Binder substitutions against a Burkholderiaceae antirestriction protein

The binder covers a surface of helices and neighbouring loops on an antirestriction protein from Burkholderiaceae, where nonpolar, polar and charged side chains mingle. Every structure and binding outcome here comes from computation, and nothing has been measured.

Target sequence: MKVTAQPVPMVERMTFLPKVFGLKLMMKAEAMLYHTAEELAADSYKGGYWEYMKLSTRGGYAAPVNPARMRLQVAGNGYEGEVSADAAGVIITLFVLSNLMFETSGKDEALTQMLIRNWEQLREYAATHTEAREIYRAID

Starting design, a 91-residue minibinder: MDKLEIILRELKRAAKKDDGRLKIRFNGYIVEALSRGDRRLFKLSKENGKTGFNIFKLNKDSSDKIRIRAKLLKVLAESRDDDDIEIEYEE

The two are predicted to dock like this:
């Protein structure tokens, strides 16, 4: 079955971050989303509103809304490229999920398992994204 | 034994466990691996960077194994040969 994404309605925004990252980590994860955007998109990202996207299976991602196109630089693998704000959100959220799962492993195994499963679904969604090539290059 | 084969050997050892965990520091890079049930997760990052990159599944997916080897070889080619490897098992 193909993983799809839908915008999170306003009334569900309060529960989005706990569902993706866990209640214990929701504030830390929010900060990591903003920091990762600043790190990867230093020339493009200037803050602003973030759209939340839920996946048809589980989990989701958060994406900046502005600017509509973002120049990303990923120091770890040397990726440089321009993507939509939505694709940038998928990339940013994949990095935050992966960092958190390795950080929580050995400390909170239930939370680690949740993060792994949400990461797997977002990676599966990324494979069907119109910008899948750039997403996979950025996270490669 | 060269550094690549040491790292790959340790990755294989961690992958044999259902709850394996591995952290290796070398030349300003961090390699991390997790085994949880049938999942085998891999992360390669720079020590002073906040982001890294991931390769999913180490087992029977030969393309992932080739990609992990290529990534490690590239990093080792860019690194000084005289740096030490530190292996940490965080339990």
């Amino acid at each position: 079955m193909k993983v799809t994404a839908q915008p999170v309605p306003m009334v569900e925004r309060m529960t989005f971050l706990p569902k993706v990252f866990g209640l214990k980590l929701m504030m830390k994860a929010e900060a990591m989303l903003y920091h990762t955007a600043e790190e990867l998109a230093a020339d493009s990202y200037k803050g602003g509103y973030w759209e939340y996207m839920k996946l048809s299976t589980r989990g989701g991602y958060a994406a900046p809304v502005n600017p509509a196109r973002m120049r990303l630089q990923v120091a770890g693998n040397g990726y440089e490229g321009e993507v939509s704000a939505d694709a940038a959100g998928v990339i940013i959220t994949l990095f935050v999920l992966s960092n958190l799962m390795f950080e929580t492993s050995g400390k909170d195994e239930a939370l680690t398992q949740m993060l792994i499963r949400n990461w797997e679904q977002l990676r599966e969604y990324a494979a069907t994204h119109t910008e899948a090539r750039e997403i996979y290059r950025a996270i490669d | 034994m060269d550094k690549l084969e040491i790292i790959l050997r340790e990755l294989k050892r961690a992958a044999k466990k259902d709850d394996g965990r591995l952290k290796i520091r070398f030349n300003g890079y961090i390699v991390e691996a997790l085994s949880r049930g049938d999942r085998r997760l891999f992360k390669l990052s720079k020590e002073n960077g906040k982001t890294g990159f991931n390769i999913f599944k180490l087992n029977k997916d030969s393309s992932d194994k080739i990609r992990i080897r290529a990534k490690l070889l590239k990093v080792l080619a860019e690194s000084r040969d005289d740096d030490d490897i530190e292996i940490e098992y965080e339990e």

Each variant carries substitutions in the binder and is compared with the running best, initially the starting design.

1. What do L41F and K46Q, both in strand 3, do? Result: Predicted binding is about the same, so neither is kept. Leu41 lies against target Ile116 and Trp119, and Phe41 reaches Met101 and Phe102 as well. Gln46 only grazes the target. Lost contacts elsewhere, including binder Lys50 with target His35, may offset the gain.

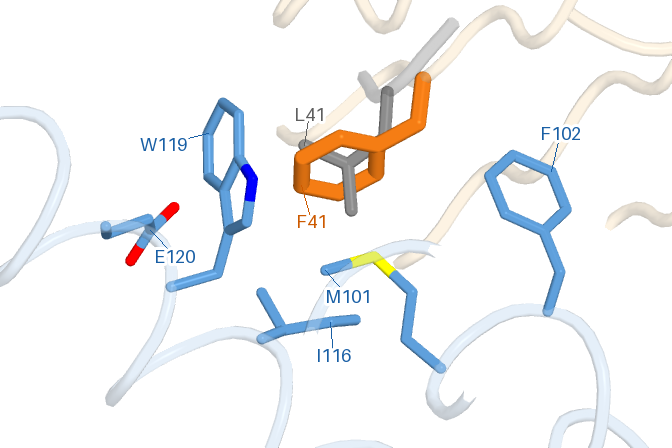
L41F near target Met101, Phe102, Ile116 and Trp119, with the old side chain gray, the new one orange and target residues blue. In every panel, a dashed line is a polar contact in that particular model; the text follows the consensus of the predictions, so the two can differ.

2. How do A33K and R36M in strand 2 fare? Result: The variant is predicted to bind more weakly and is dropped. Position 33 hardly meets the target either way. Met36 rests against target Thr112 and Gln113 but, being uncharged, cannot replace Arg36's salt bridge to Glu109, a plausible cost.

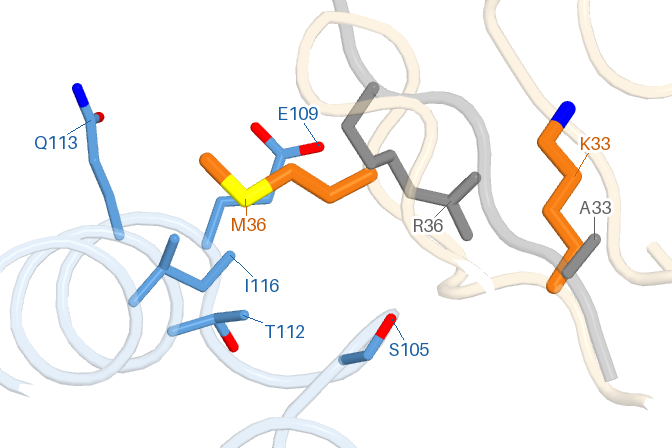
R36M and A33K near target Ser105, Glu109, Thr112 and Gln113, with the old binder overlaid on the new pose.

3. What follows from F56I in strand 4 and K74I in helix 2? Result: Predicted binding hardly moves, and the running best stands. Ile56 gives up Phe56's contact with target Trp119, while Ile74 loses a faint touch on Asn77. The contacts do not explain why losing the aromatic pairing costs so little.

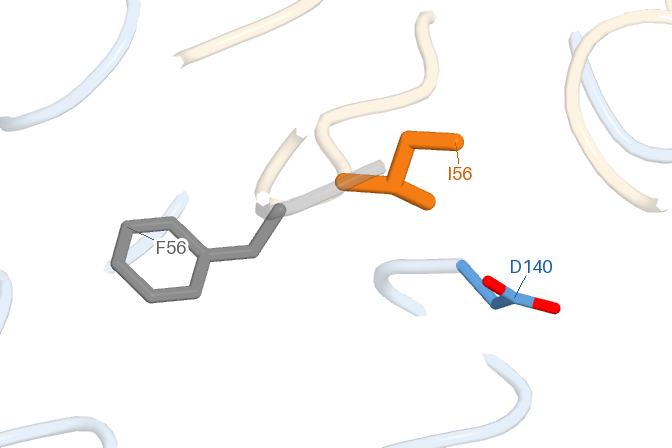
F56I near target Asp140, with the old binder overlaid on the new pose.

4. What about D19Y in strand 1 with K50L in a loop? Result: This variant is predicted to bind more tightly and becomes the running best. Asp19 has no steady partner, whereas Tyr19 lies against target Glu109 and hydrogen-bonds to it. Leu50 retains Lys50's contact with target His35 and adds a backbone hydrogen bond to Asn99. Either substitution could be responsible.

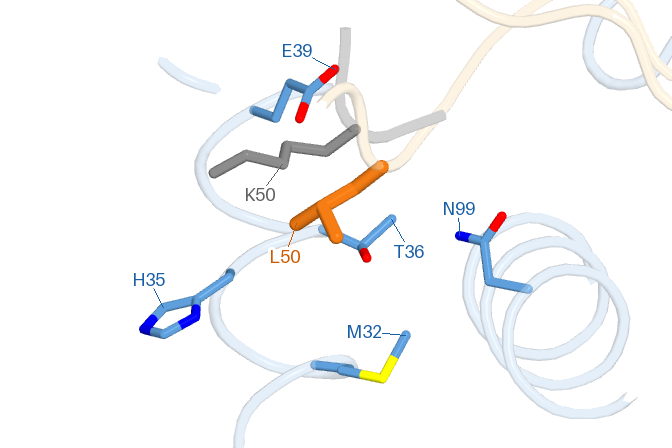
K50L near target His35, Thr36, Glu39 and Asn99.

5. What happens with L41F and K46R in strand 3? Result: The design is predicted to bind better, and both are carried forward. Phe41 again extends leucine's reach to target Met101 and Phe102, while Arg46 loses a faint touch on Ala75. The ring plausibly fills this hydrophobic patch better, but variant 1 shows no gain with it, so position 46 or the changed background may matter.

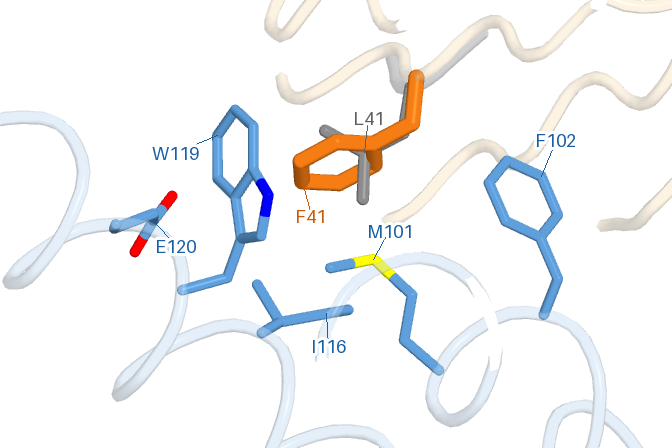
L41F among target Met101, Phe102, Ile116 and Trp119.

6. How does the binder respond to Y19F in strand 1 and K43R in strand 3? Result: It is predicted to bind worse, and both are discarded. Phe19 still touches target Glu109 but has no hydroxyl to hydrogen-bond with. Arg43 preserves Lys43's contacts with target Asn99 and Phe102, making the missing hydroxyl the likelier cause.

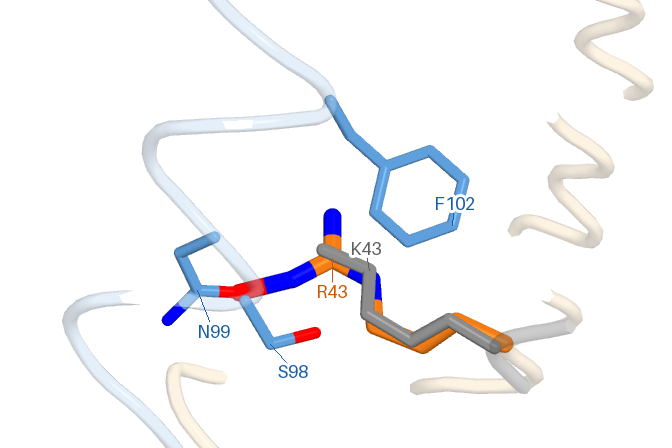
K43R near target Ser98, Asn99 and Phe102.

7. What comes of R36N in strand 2 and T51R in the loop? Result: The pair is predicted to bind more weakly and is not kept. Asn36 hydrogen-bonds to target Glu109 and Gln113, but Arg36's salt bridge goes, as do binder Tyr19's contacts with Glu109. Arg51 gains a salt bridge to target Glu39 while abandoning Thr51's packing against Leu40 and Phe95. The new charge pair apparently cannot repay these losses.

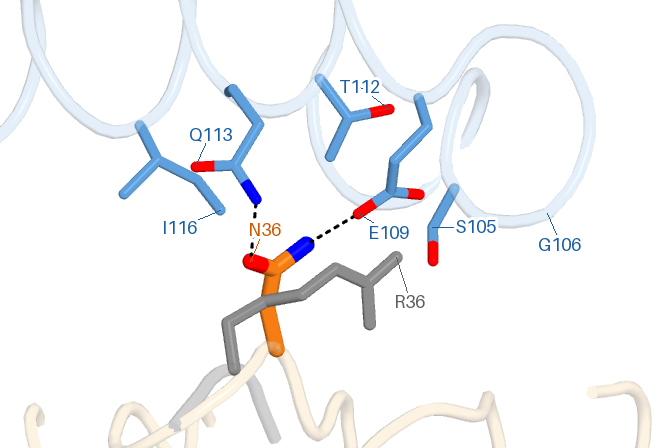
R36N near target Ser105, Glu109, Gln113 and Ile116.

8. What is the effect of A33G in strand 2 and K71L in helix 2? Result: The variant is predicted to bind far worse, leaving the running best unchanged. Lys71 forms a salt bridge and a hydrogen bond with Asp140, the target's last residue, and Leu71 forms neither. That loss probably matters, although Gly33, as marginal a contact as Ala33, could also loosen its strand.

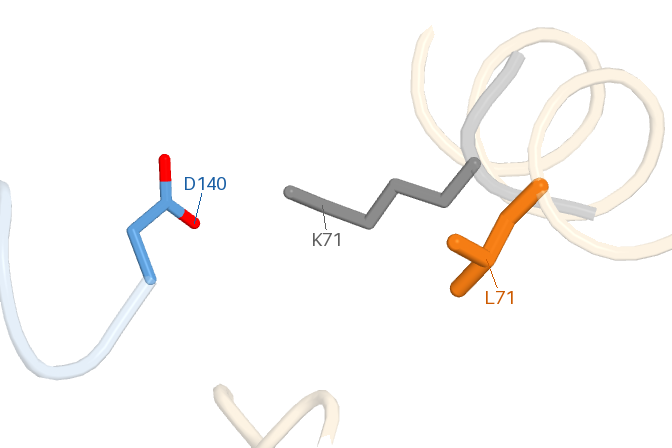
K71L near target Asp140.

9. How do F53R and N54F in strand 4 compare? Result: They are predicted to bind worse and are set aside. Arg53 gains a hydrogen bond to the backbone of target Gly76 but loses Phe53's contact with Asp140. Phe54 touches target Phe95 and Trp119, sacrificing Asn54's hydrogen bonds to Ser98 and the Ile139 backbone. Those polar links may be worth more than added nonpolar surface.

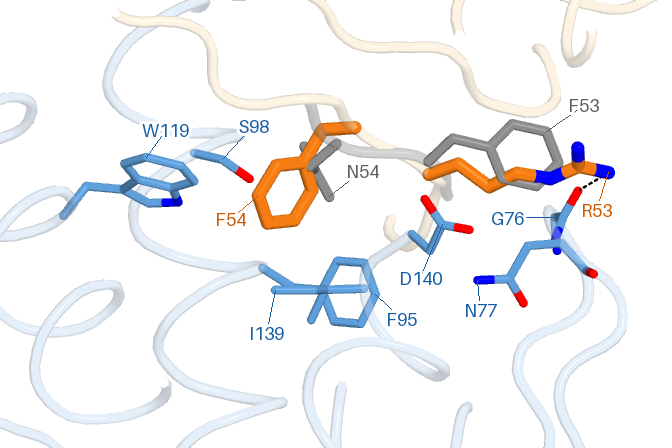
N54F and F53R near target Gly76, Phe95, Ser98, Trp119 and Ile139.

10. What do Y19W in strand 1 and F53W in strand 4 bring? Result: With both, the binder is predicted to bind more weakly, so neither stays. Trp19 touches target Glu109 without tyrosine's hydrogen bond, echoing variant 6. Trp53 hydrogen-bonds to the backbone of target Asp140 but leaves Gly76 and Asn77. Either ring may fit poorly.

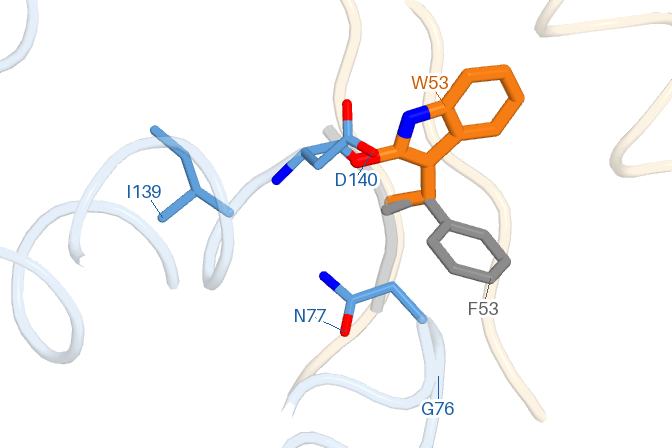
F53W near target Gly76, Asn77, Ile139 and Asp140.

11. What about G52S in the loop with E90L in strand 5? Result: Predicted binding is essentially unchanged, and so is the running best. Gly52 brushes several target residues, Ser52 only Phe95. Leu90 loses Glu90's contact with target Gly106. These light contacts seem dispensable, unless opposing effects cancel.

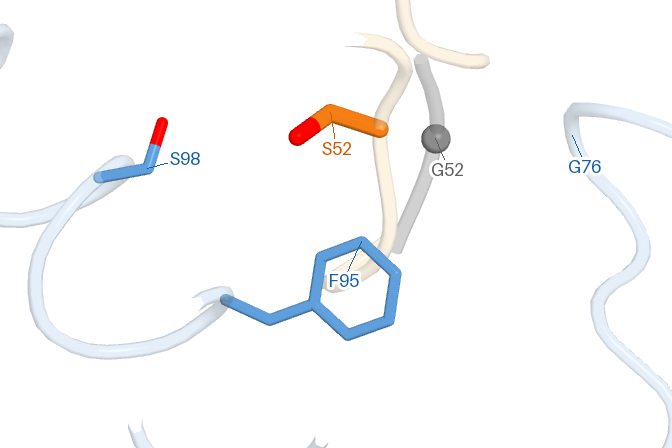
G52S near target Gly76, Phe95 and Ser98.

12. What happens when G52S accompanies F53S, at the start of strand 4? Result: The variant is predicted to bind more tightly and takes over as the running best. Ser52's backbone now hydrogen-bonds to target Asn77, and Ser53 trades the ring's packing for a hydrogen bond to the Asp140 backbone. Binder Thr51 gains contacts with target Val74 and Gly76. Removing bulk may let the loop settle, though F53S is never tried alone.

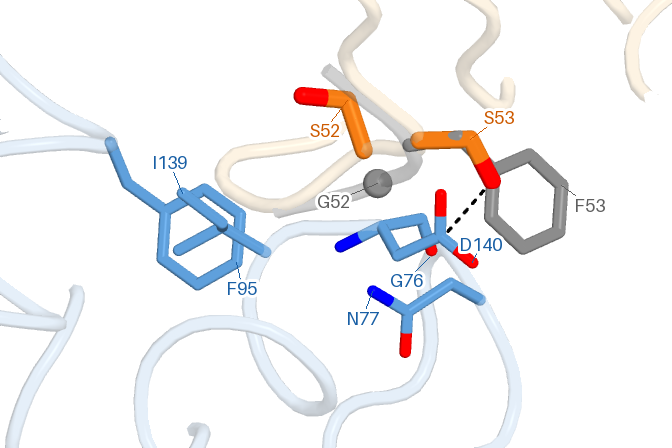
F53S and G52S near target Gly76, Asn77, Ile139 and Asp140.

13. How do S52W in the loop and K71I in helix 2 fare? Result: The design is predicted to bind much more weakly, and both are dropped. Trp52 lies against target Ala75 and Gly76, but the hydrogen bond to Asn77 disappears, along with binder Thr51's recent gains. Ile71 loses the salt bridge to target Asp140. As in variant 8, a large drop accompanies loss of this lysine, suggesting that its charge matters.

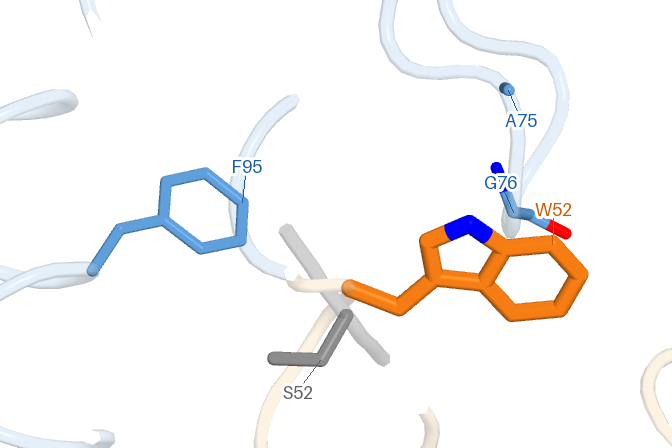
S52W near target Ala75, Gly76 and Phe95.

14. What if Y19D and L50K restore the starting residues in strand 1 and the loop? Result: This reversal is predicted to bind far worse and is discarded. Asp19 loses tyrosine's hold on target Glu109, whose charge may repel it. Lys50 keeps the backbone hydrogen bond to target Asn99 but not leucine's packing against His35 and Glu39. This supports variant 4's pair without separating its members.

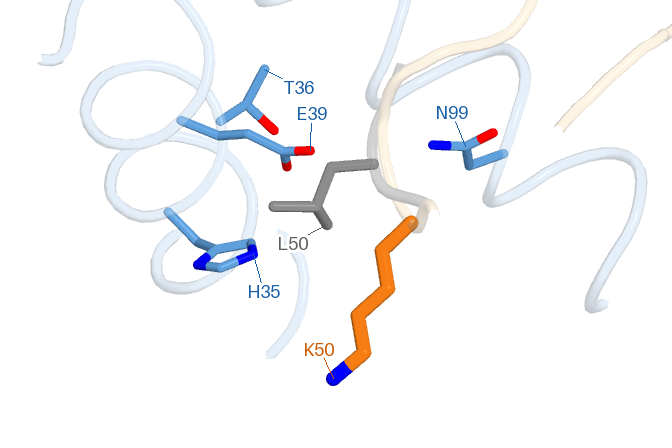
L50K near target His35, Thr36, Glu39 and Asn99.

15. What follows from R39Y in strand 3 and S53V in strand 4? Result: The variant is predicted to bind much more weakly, and the running best holds. Tyr39 replaces Arg39's salt bridge to target Glu120 with a hydrogen bond. Val53 touches target Gly76 and Asn77 but loses serine's hydrogen bond to Asp140. Both polar losses may contribute.

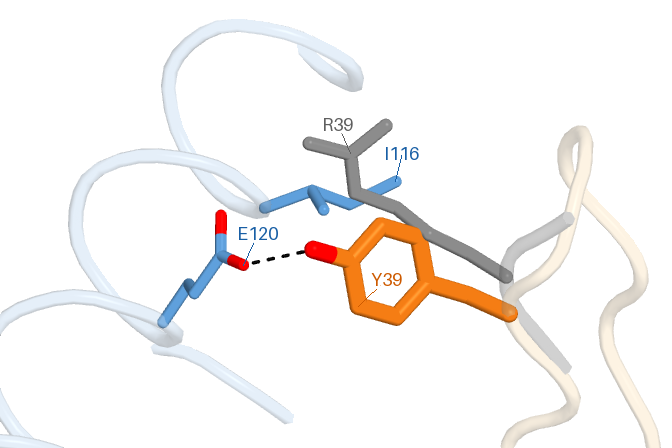
R39Y near target Ile116 and Glu120.

16. What do E32L in strand 2 and L50Y in the loop do? Result: Together they are predicted to bind worse and are not retained. Leu32 touches target Phe102, as Glu32 does. Tyr50 keeps leucine's contacts, adding target Thr36 and a backbone hydrogen bond to Glu39. Binder Arg36 loses its hydrogen bond to target Ser105, but the contacts offer no clear explanation.

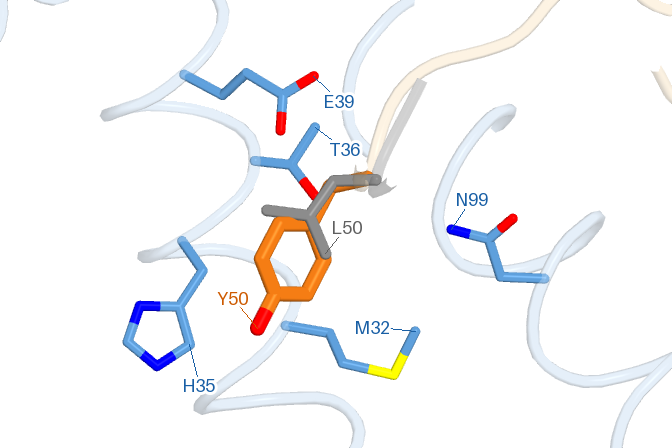
L50Y near target His35, Thr36, Glu39 and Asn99.

17. How do L34M in strand 2 and L44F in strand 3 compare? Result: They are predicted to bind far worse, and neither is kept. Met34 retains target Phe102 but exchanges Ile116 for Met101 and Ser105. Phe44 loses leucine's faint touch on target Gly76. Binder Leu50 and Thr51 also shed contacts, so the added bulk may displace that loop.

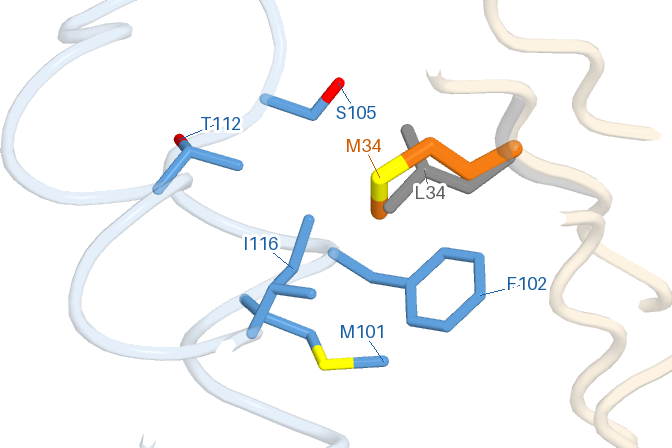
L34M near target Met101, Phe102, Ser105 and Ile116.

The overall best is variant 12, carrying D19Y, L41F, K46R, K50L, G52S and F53S. It is predicted to bind far better than the starting design, with a confidently modelled interface.

Final sequence: MDKLEIILRELKRAAKKDYGRLKIRFNGYIVEALSRGDRRFFKLSRENGLTSSNIFKLNKDSSDKIRIRAKLLKVLAESRDDDDIEIEYEE

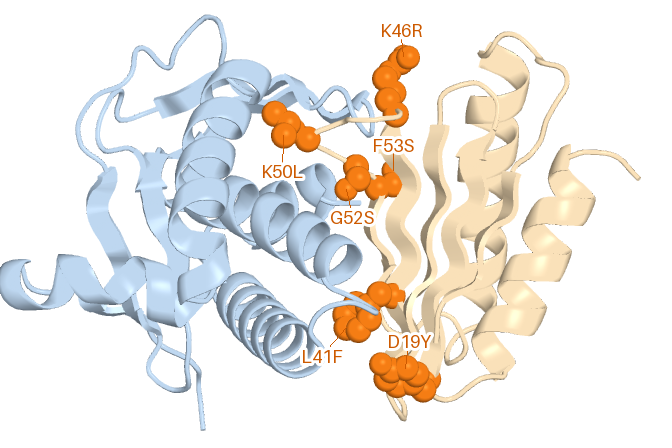
The final complex, with the target pale blue, the binder pale orange and side chains that differ from the start as orange spheres.

Because substitutions come in pairs, single-position preferences remain inferences. The predictions favor nonpolar side chains, binder Leu34 and Phe41, over the target's Met101, Phe102, Ile116 and Trp119. They favor positive charges facing the surrounding acids: binder Arg36 at target Glu109, Arg39 at Glu120, and Lys71, beside Arg67, at Asp140. Target Glu109 also suits the hydroxyl of binder Tyr19. Along the binder's loop and into strand 4, they favor leucine at 50 against target His35, then small polar residues, Thr51, Ser52, Ser53 and Asn54, hydrogen-bonding to target Gly76, Asn77, Asp140 and Ser98. They argue against removing those positive charges, replacing the tyrosine, or putting bulky side chains at binder positions 51 to 54.